Researcher: A phenylalanine sits in a loop at this site on archaeal elongation factor 1-beta, beside strands bearing several charged side chains. How does a nanobody fit there?

The target sequence is: MELNLAVNMRIMPEGVETDLNEIKEKLNGIVEKYGKVNSADAKPIAFGLKALEVVVLLNDKKGGTDEIQAEISKIFGVGEVDVTGMTLI

The starting nanobody is: EVQLVESGGGLVQPGGSLRLSCAASGFTFSDADLSWVRQAPGKGLEWIGTILASGTAFYNPSLKSLVTISRDNSKNTLYLQMNSLRAEDTATYYCAAVGRYAYGGGVTNTDYWGQGTTVTVSS

In silico complex, binder last:
């Protein structure tokens, strides 16, 4: 199926010293069941606090957003996963 | 129009405690992540901590034992509790907000700031 839905997610670490790269490296294994990781970048929220800003490409009729969110939340070091936007492309 | 107004600053003796308030308007407070940042005279900005919309708070590790951030969504107010204050805590204290729906589905870092409230710790 065509990947026509961009889903923006923000992944918050459990703490300020959490290694976001270790979380980033686990995203493909989760997302590939449903679609593709388009981008994943660490972005500052404030001094001393960063989050991962992730764009996932999905098919809007197949879905997978809730499943991806739940699985990312299980990664060691992840505190919260928030869906910040969705865009048909 | 987004507004953030800090209050509660003033002169306090070493060892004292102080609670700062930040009154917010012009956005959906319950959806926002909110931060406290301070600037000592002649120094750069120092991040104190951030409280998420969920109520989860993150702190600068060097300040973690001295401060507590809380929010009251019914009053659109952010708080900073500071204890065991020292002369080095003399600074202007700012609150900052980043809205979830601001600017195209992304969140930009610290888009809105208050004017600050000054805390002076002196004997």
């Amino acid at each position: 199926m065509e990947l026509n839905l961009a889903v923006n997610m923000r992944i918050m670490p459990e703490g300020v010293e959490t290694d976001l790269n270790e979380i980033k490296e686990k995203l493909n294994g989760i997302v590939e069941k449903y679609g593709k990781v388009n981008s994943a970048d660490a972005k500052p929220i404030a001094f001393g606090l960063k989050a991962l800003e992730v764009v996932v490409l999905l098919n809007d009729k197949k879905g997978g957003t809730d499943e991806i969110q739940a699985e990312i939340s299980k990664i060691f070091g992840v505190g919260e996963v928030d869906v910040t936007g969705m865009t048909l492309i | 129009e987004v507004q953030l107004v800090e209050s509660g600053g003033g002169l306090v003796q070493p060892g004292g405690s102080l609670r700062l308030s930040c009154a917010a308007s012009g956005f959906t407070f319950s959806d926002a992540d909110l931060s406290w940042v301070r600037q000592a005279p002649g120094k750069g900005l120092e991040w104190i901590g951030t409280i998420l919309a969920s109520g989860t708070a993150f702190y600068n590790p060097s300040l973690k034992s001295l401060v507590t951030i809380s929010r009251d969504n019914s009053k659109n107010t952010l708080y900073l509790q500071m204890n065991s204050l020292r002369a080095e805590d003399t600074a202007t204290y700012y609150c900052a907000a980043v809205g979830r729906y601001a600017y195209g589905g992304g969140v930009t870092n610290t888009d809105y700031w208050g004017q600050g409230t000054t805390v002076t710790v002196s004997s």

Modeller: Every structure and binding effect here is a computed prediction, with no measurement behind it. Numbering is sequential along each chain and follows no antibody scheme. That phenylalanine, target F47, rests against binder framework residues L45 and W47. The binder's CDR2 covers target M12, V16 and L49 and hydrogen-bonds to E80, while CDR1 and CDR3 form salt bridges with target R10 and D82. Each candidate is compared with the parent sequence, the best design so far.

Researcher: What happens with binder changes D33Q in CDR1 and N109Y in CDR3?

Modeller: The candidate ranks far lower. D33 pairs with target R10 in the parent sequence, whereas N109 has no steady partner. Losing that charge may hurt, but the candidate has no reliable pose, and neither change is isolated.

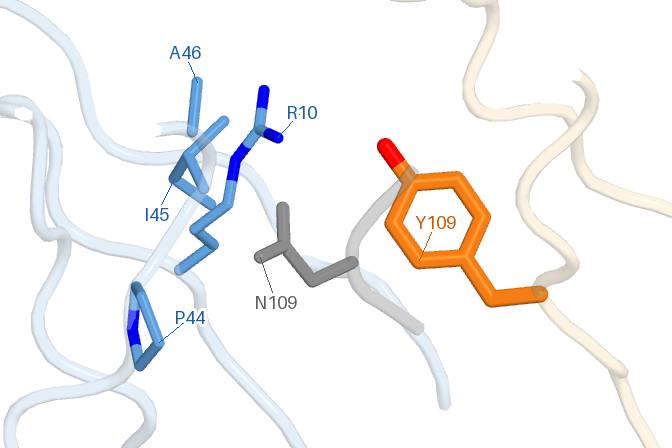
N109Y is overlaid on the parent pose near target R10, P44, I45 and A46, with the old side chain gray, the new one orange and target residues blue. Dashes in these pictures mark polar contacts in a single prediction; the text counts only contacts that most of the models share.

Researcher: And Y59W in CDR2 with R100S in CDR3?

Modeller: It is a much poorer predicted binder. Y59 only grazes target V16, and R100 forms a salt bridge with target D82. Serine cannot keep that bridge and tryptophan adds bulk, but with the new placement uncertain, either could be responsible.

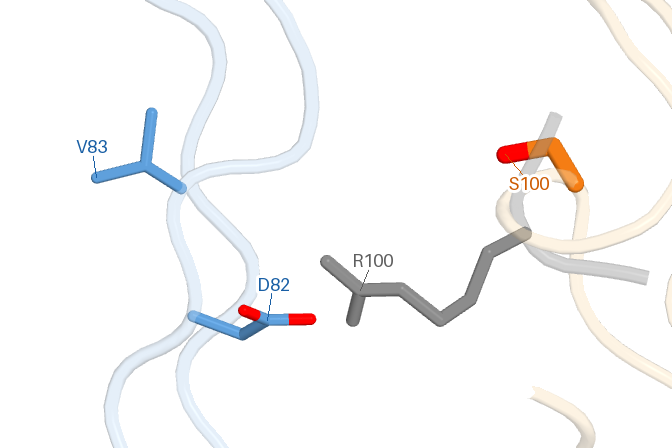
R100S is laid onto the parent pose beside target D82 and V83.

Researcher: What about S54H in CDR2?

Modeller: That ranks lower. S54 hydrogen-bonds to target E80. The histidine's contacts are uncertain, though its ring plausibly fits less well where a small hydroxyl meets the carboxylate.

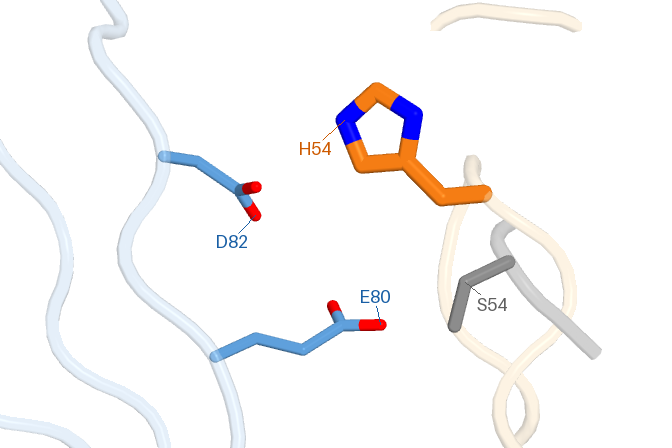
S54H is shown with target E80 and D82.

Researcher: How does nearby T56E fare?

Modeller: It ranks far lower. T56 also hydrogen-bonds to target E80. No dependable pose emerges, but replacing a hydrogen-bond donor with a negative charge beside an acid suggests repulsion.

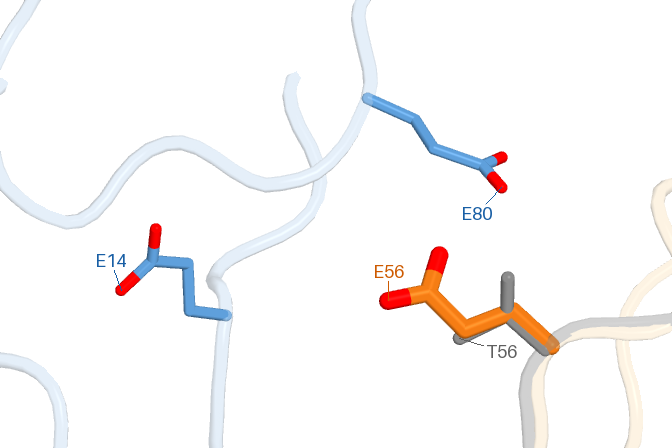
T56E is overlaid on the parent pose near target E14 and E80.

Researcher: What does N109I do in CDR3?

Modeller: The rank is about the same, so the parent sequence stays. Asparagine has no steady contact, and isoleucine merely brushes target P44, apparently too lightly to matter.

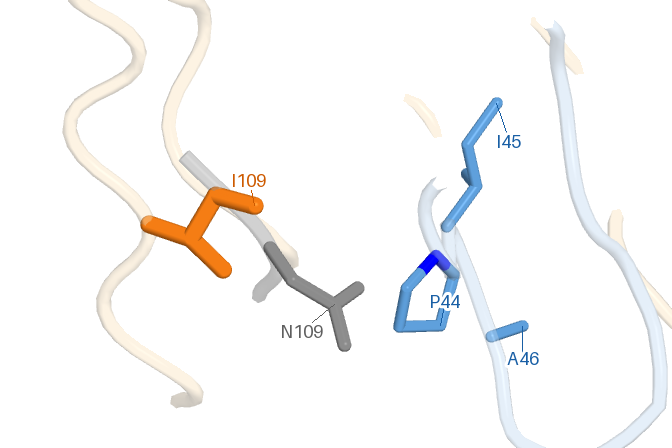
N109I appears beside target P44, I45 and A46.

Researcher: And S54I with F58Y, both in CDR2?

Modeller: The pair gives a poorer predicted binder. Isoleucine removes the hydroxyl that bonds to target E80, while tyrosine adds one to a ring lying against target M12, P13, G15, V16 and L49. The new pose is unsettled, and this candidate alone cannot separate the effects.

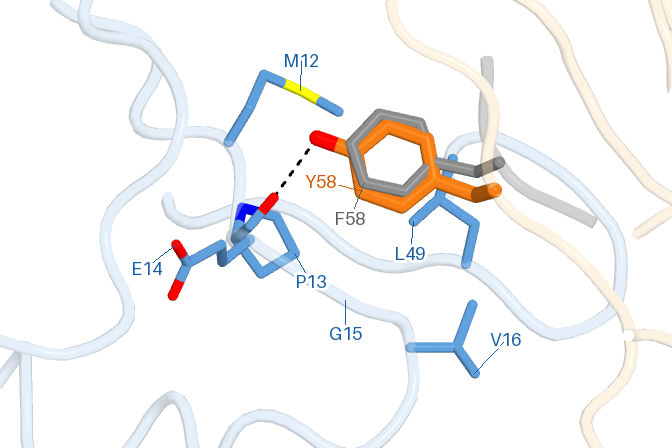
F58Y is shown among target M12, P13, V16 and L49.

Researcher: What about R100H and N109W in CDR3?

Modeller: They rank roughly level with the parent sequence and are not kept. H100 loses the bridge to target D82, while W109 settles against target I45, A46 and F47. A gain may offset a loss, or both may matter little.

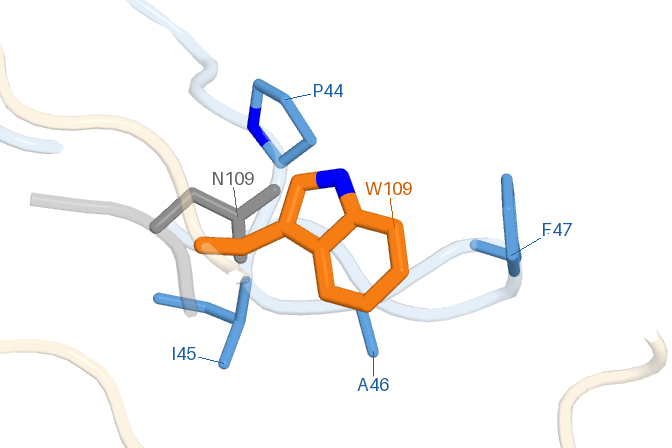
N109W appears with target P44, I45, A46 and F47.

Researcher: How do T56Y and F58K do in CDR2?

Modeller: Together they rank far lower. A bulky ring replaces the threonine bonded to target E80, and a charged chain replaces the ring on the patch around target M12. Either could disrupt the fit, and the new contacts cannot be assigned.

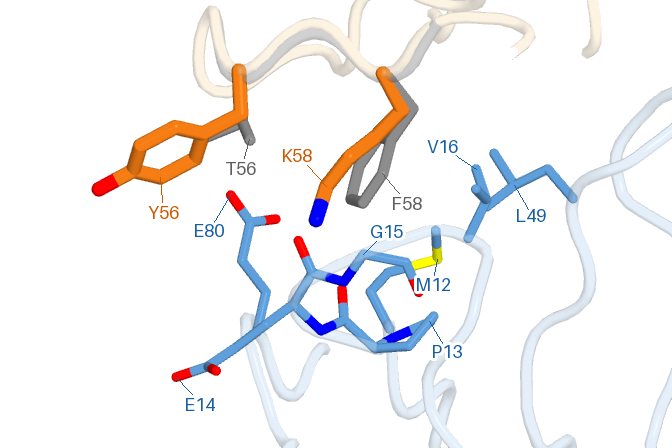
F58K and T56Y are laid onto the parent pose near target M12, V16, L49 and E80.

Researcher: And F58R alone?

Modeller: This is a much poorer predicted binder. Its placement is unreliable, but the largely nonpolar patch under F58, including target M12, V16 and L49, probably suits an aromatic ring better than a flexible, charged arginine.

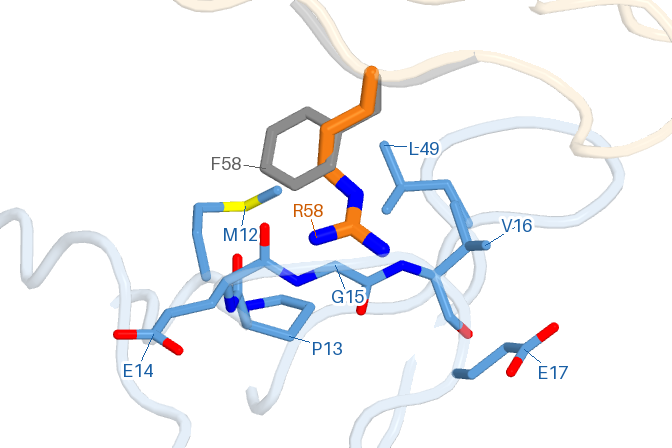
F58R is overlaid on the parent pose among target M12, P13, V16 and L49.

Researcher: And F58Y alone?

Modeller: It ranks higher and becomes the parent sequence. Tyrosine keeps the ring's packing and adds a hydrogen bond to the backbone of target P13, the likely source of the gain. That points to S54I as the liability in the earlier pairing.

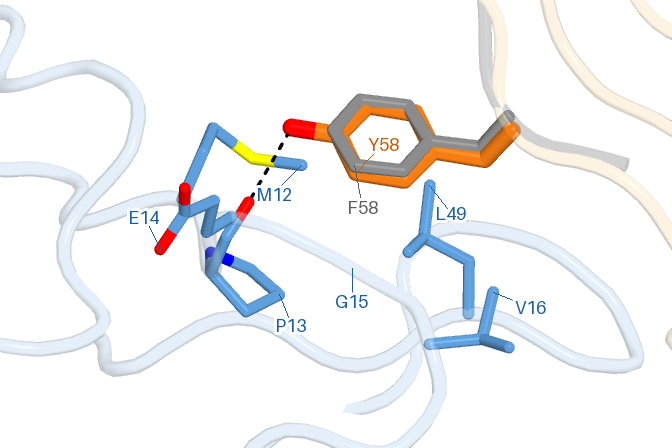
F58Y is shown with target M12, P13, G15, V16 and L49.

Researcher: What does reversing a CDR3 charge with R100D do?

Modeller: The rank hardly moves, and R100 stays. In this parent sequence, arginine bridges to target D82 and touches T84, but also lies near the target's positive R10. Aspartate holds no steady contact, and the pose shifts. Repulsion may be cancelling some of the bridge's value.

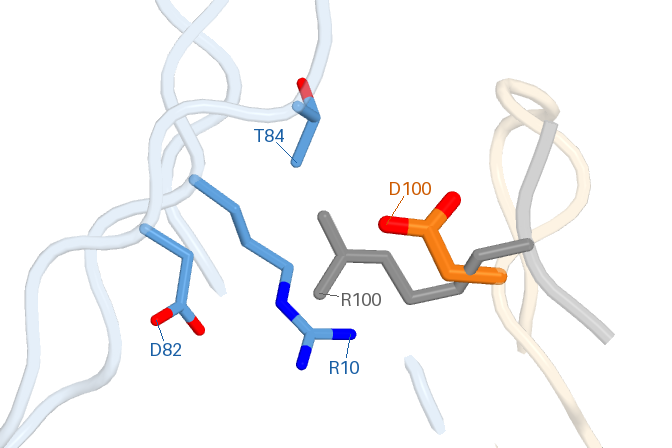
R100D appears near target R10, D82 and T84.

Researcher: What about L52Q with Y58F in CDR2?

Modeller: That candidate ranks far lower. Y58F gives up the bond to target P13, and L52Q puts a polar amide where leucine lies against target M12. There is no trustworthy pose, but the drop seems larger than undoing F58Y would explain, suggesting that glutamine also costs something.

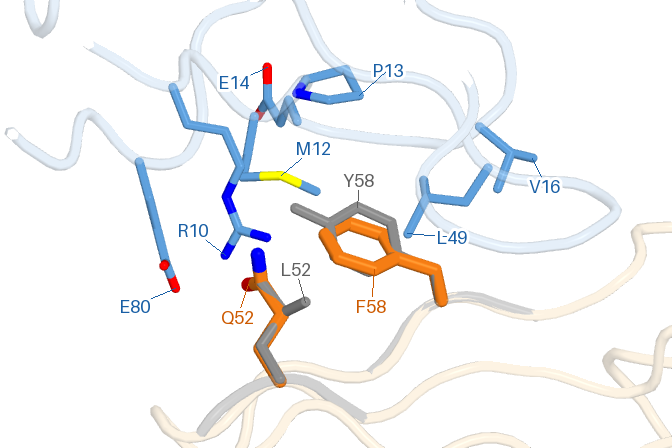
Y58F and L52Q are laid onto the parent pose near target M12, P13, L49 and E80.

Researcher: How about T56R in CDR2 with G105Y in CDR3?

Modeller: This is a better predicted binder, and both changes carry forward. R56 trades threonine's bond to target E80 for one to the backbone of target E14, plus packing against G79. Binder L52 gains contact with target E80. G105 skims target N8, while Y105 has no steady partner here, so the contacts leave its contribution unclear.

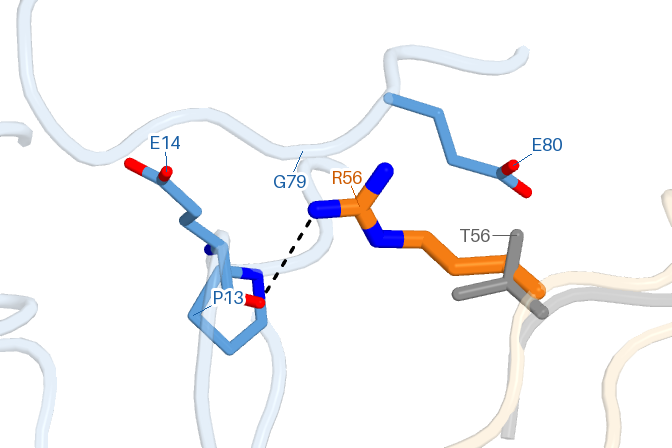
T56R is shown with target P13, E14, G79 and E80.

Researcher: What happens with T50I in CDR2?

Modeller: It ranks lower. T50 sits against target L49, whereas isoleucine only grazes target I45 and L49. The pose shifts, pulling binder V37 off target F47 and binder W47 off target G48 and L49. The larger side chain seems to unseat the framework from that loop.

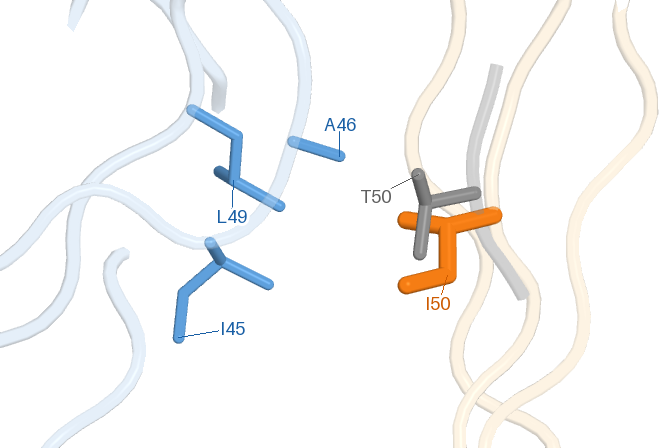
T50I appears beside target I45, A46 and L49.

Researcher: And L52K in CDR2 with N109I in CDR3?

Modeller: The result is a much poorer predicted binder. L52 lies against target M12 and E80, N109 has no stable contact, and the candidate cannot be placed with confidence. Since N109I is neutral in an earlier background, lysine's loss of leucine's nonpolar fit is the likelier cause.

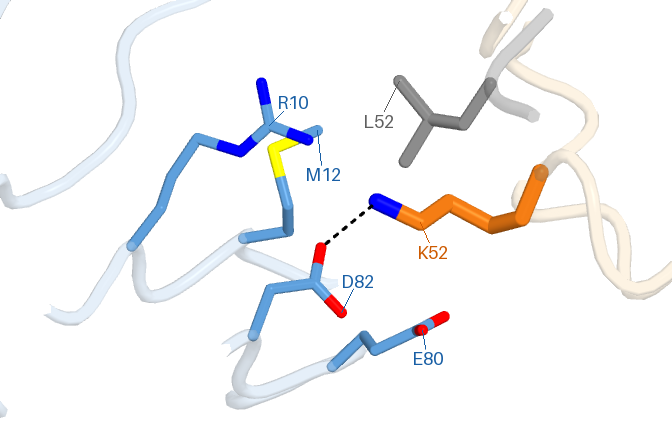
L52K is shown near target R10, M12, E80 and D82.

Researcher: What about D33E in CDR1 with R56S in CDR2?

Modeller: The pair ranks higher and joins the parent sequence. E33 keeps the bridge to target R10 with a longer reach, and S56 exchanges arginine's contacts for a hydrogen bond to target E80. Binder S35 and V98 now meet target F47, while binder R100 loses its bridge to target D82 and bonds backbone to backbone with target I45. That closer fit around the loop may explain the gain, though neither change can take sole credit.

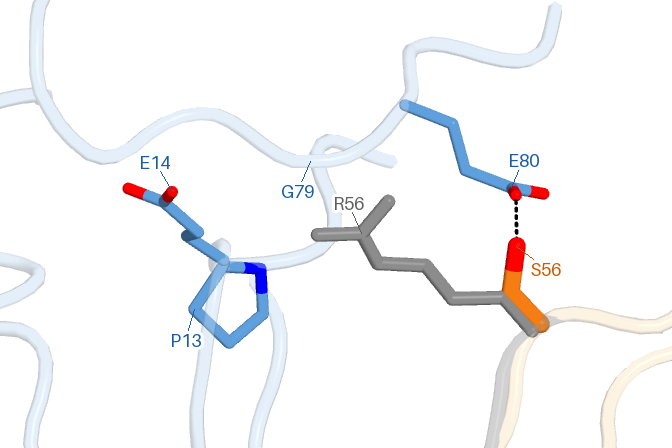
R56S appears with target P13, E14, G79 and E80.

Researcher: How does Y105G in CDR3 fare?

Modeller: It ranks far lower, so tyrosine stays. In this parent sequence, Y105 hydrogen-bonds to target D82 and lies against D82 and T84. Glycine loses those contacts, and binder L52 parts from target E80. This isolates the tyrosine as important in the present background.

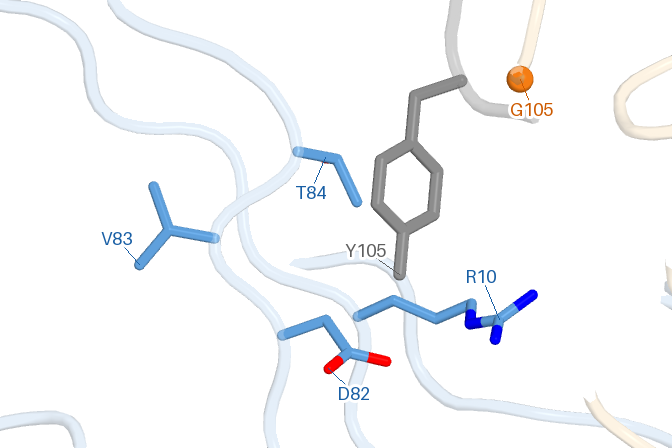
Y105G is shown near target R10, D82, V83 and T84.

Researcher: Which design ranks highest overall?

Modeller: The one carrying D33E, T56S, F58Y and G105Y relative to the start. It is a far better predicted binder than the starting nanobody, with a confidently modelled interface.

Its sequence is: EVQLVESGGGLVQPGGSLRLSCAASGFTFSDAELSWVRQAPGKGLEWIGTILASGSAYYNPSLKSLVTISRDNSKNTLYLQMNSLRAEDTATYYCAAVGRYAYGYGVTNTDYWGQGTTVTVSS

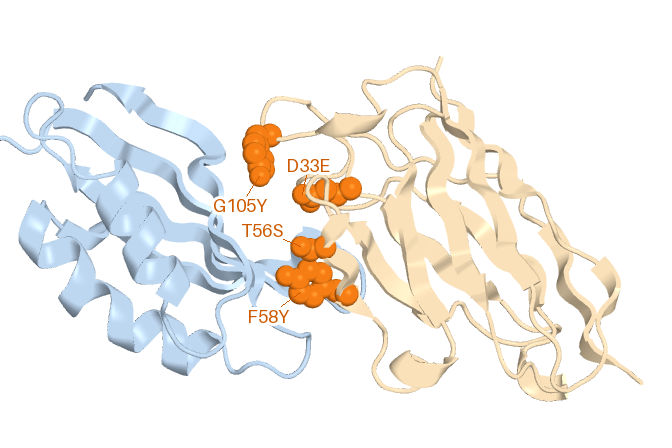
The whole complex shows the target in pale blue and the binder in pale orange, with side chains that differ from the start as orange spheres.

Researcher: What does this target want from a binder?

Modeller: The predictions favor enclosing target F47 with binder S35, V37, W47, V98 and W113, with a compact T50 beside target L49. The patch around target M12 suits nonpolar L52 and aromatic Y58, whose hydroxyl reaches the target backbone. Along the strands, they favor an acid at binder position 33 for target R10, small hydroxyls at 54 and 56 for target E80, and tyrosine at 105 for target D82 and T84, although position 56 also accommodates arginine. Binder R100 and Y101 engage target E53 in the best design, but positions 100 and 109 tolerate some changes in earlier backgrounds.

The predictions argue against extra bulk at binder positions 50 and 54, an acid at 56, a positive charge at 58, glycine at 105 and, less certainly, polar or charged replacements for L52.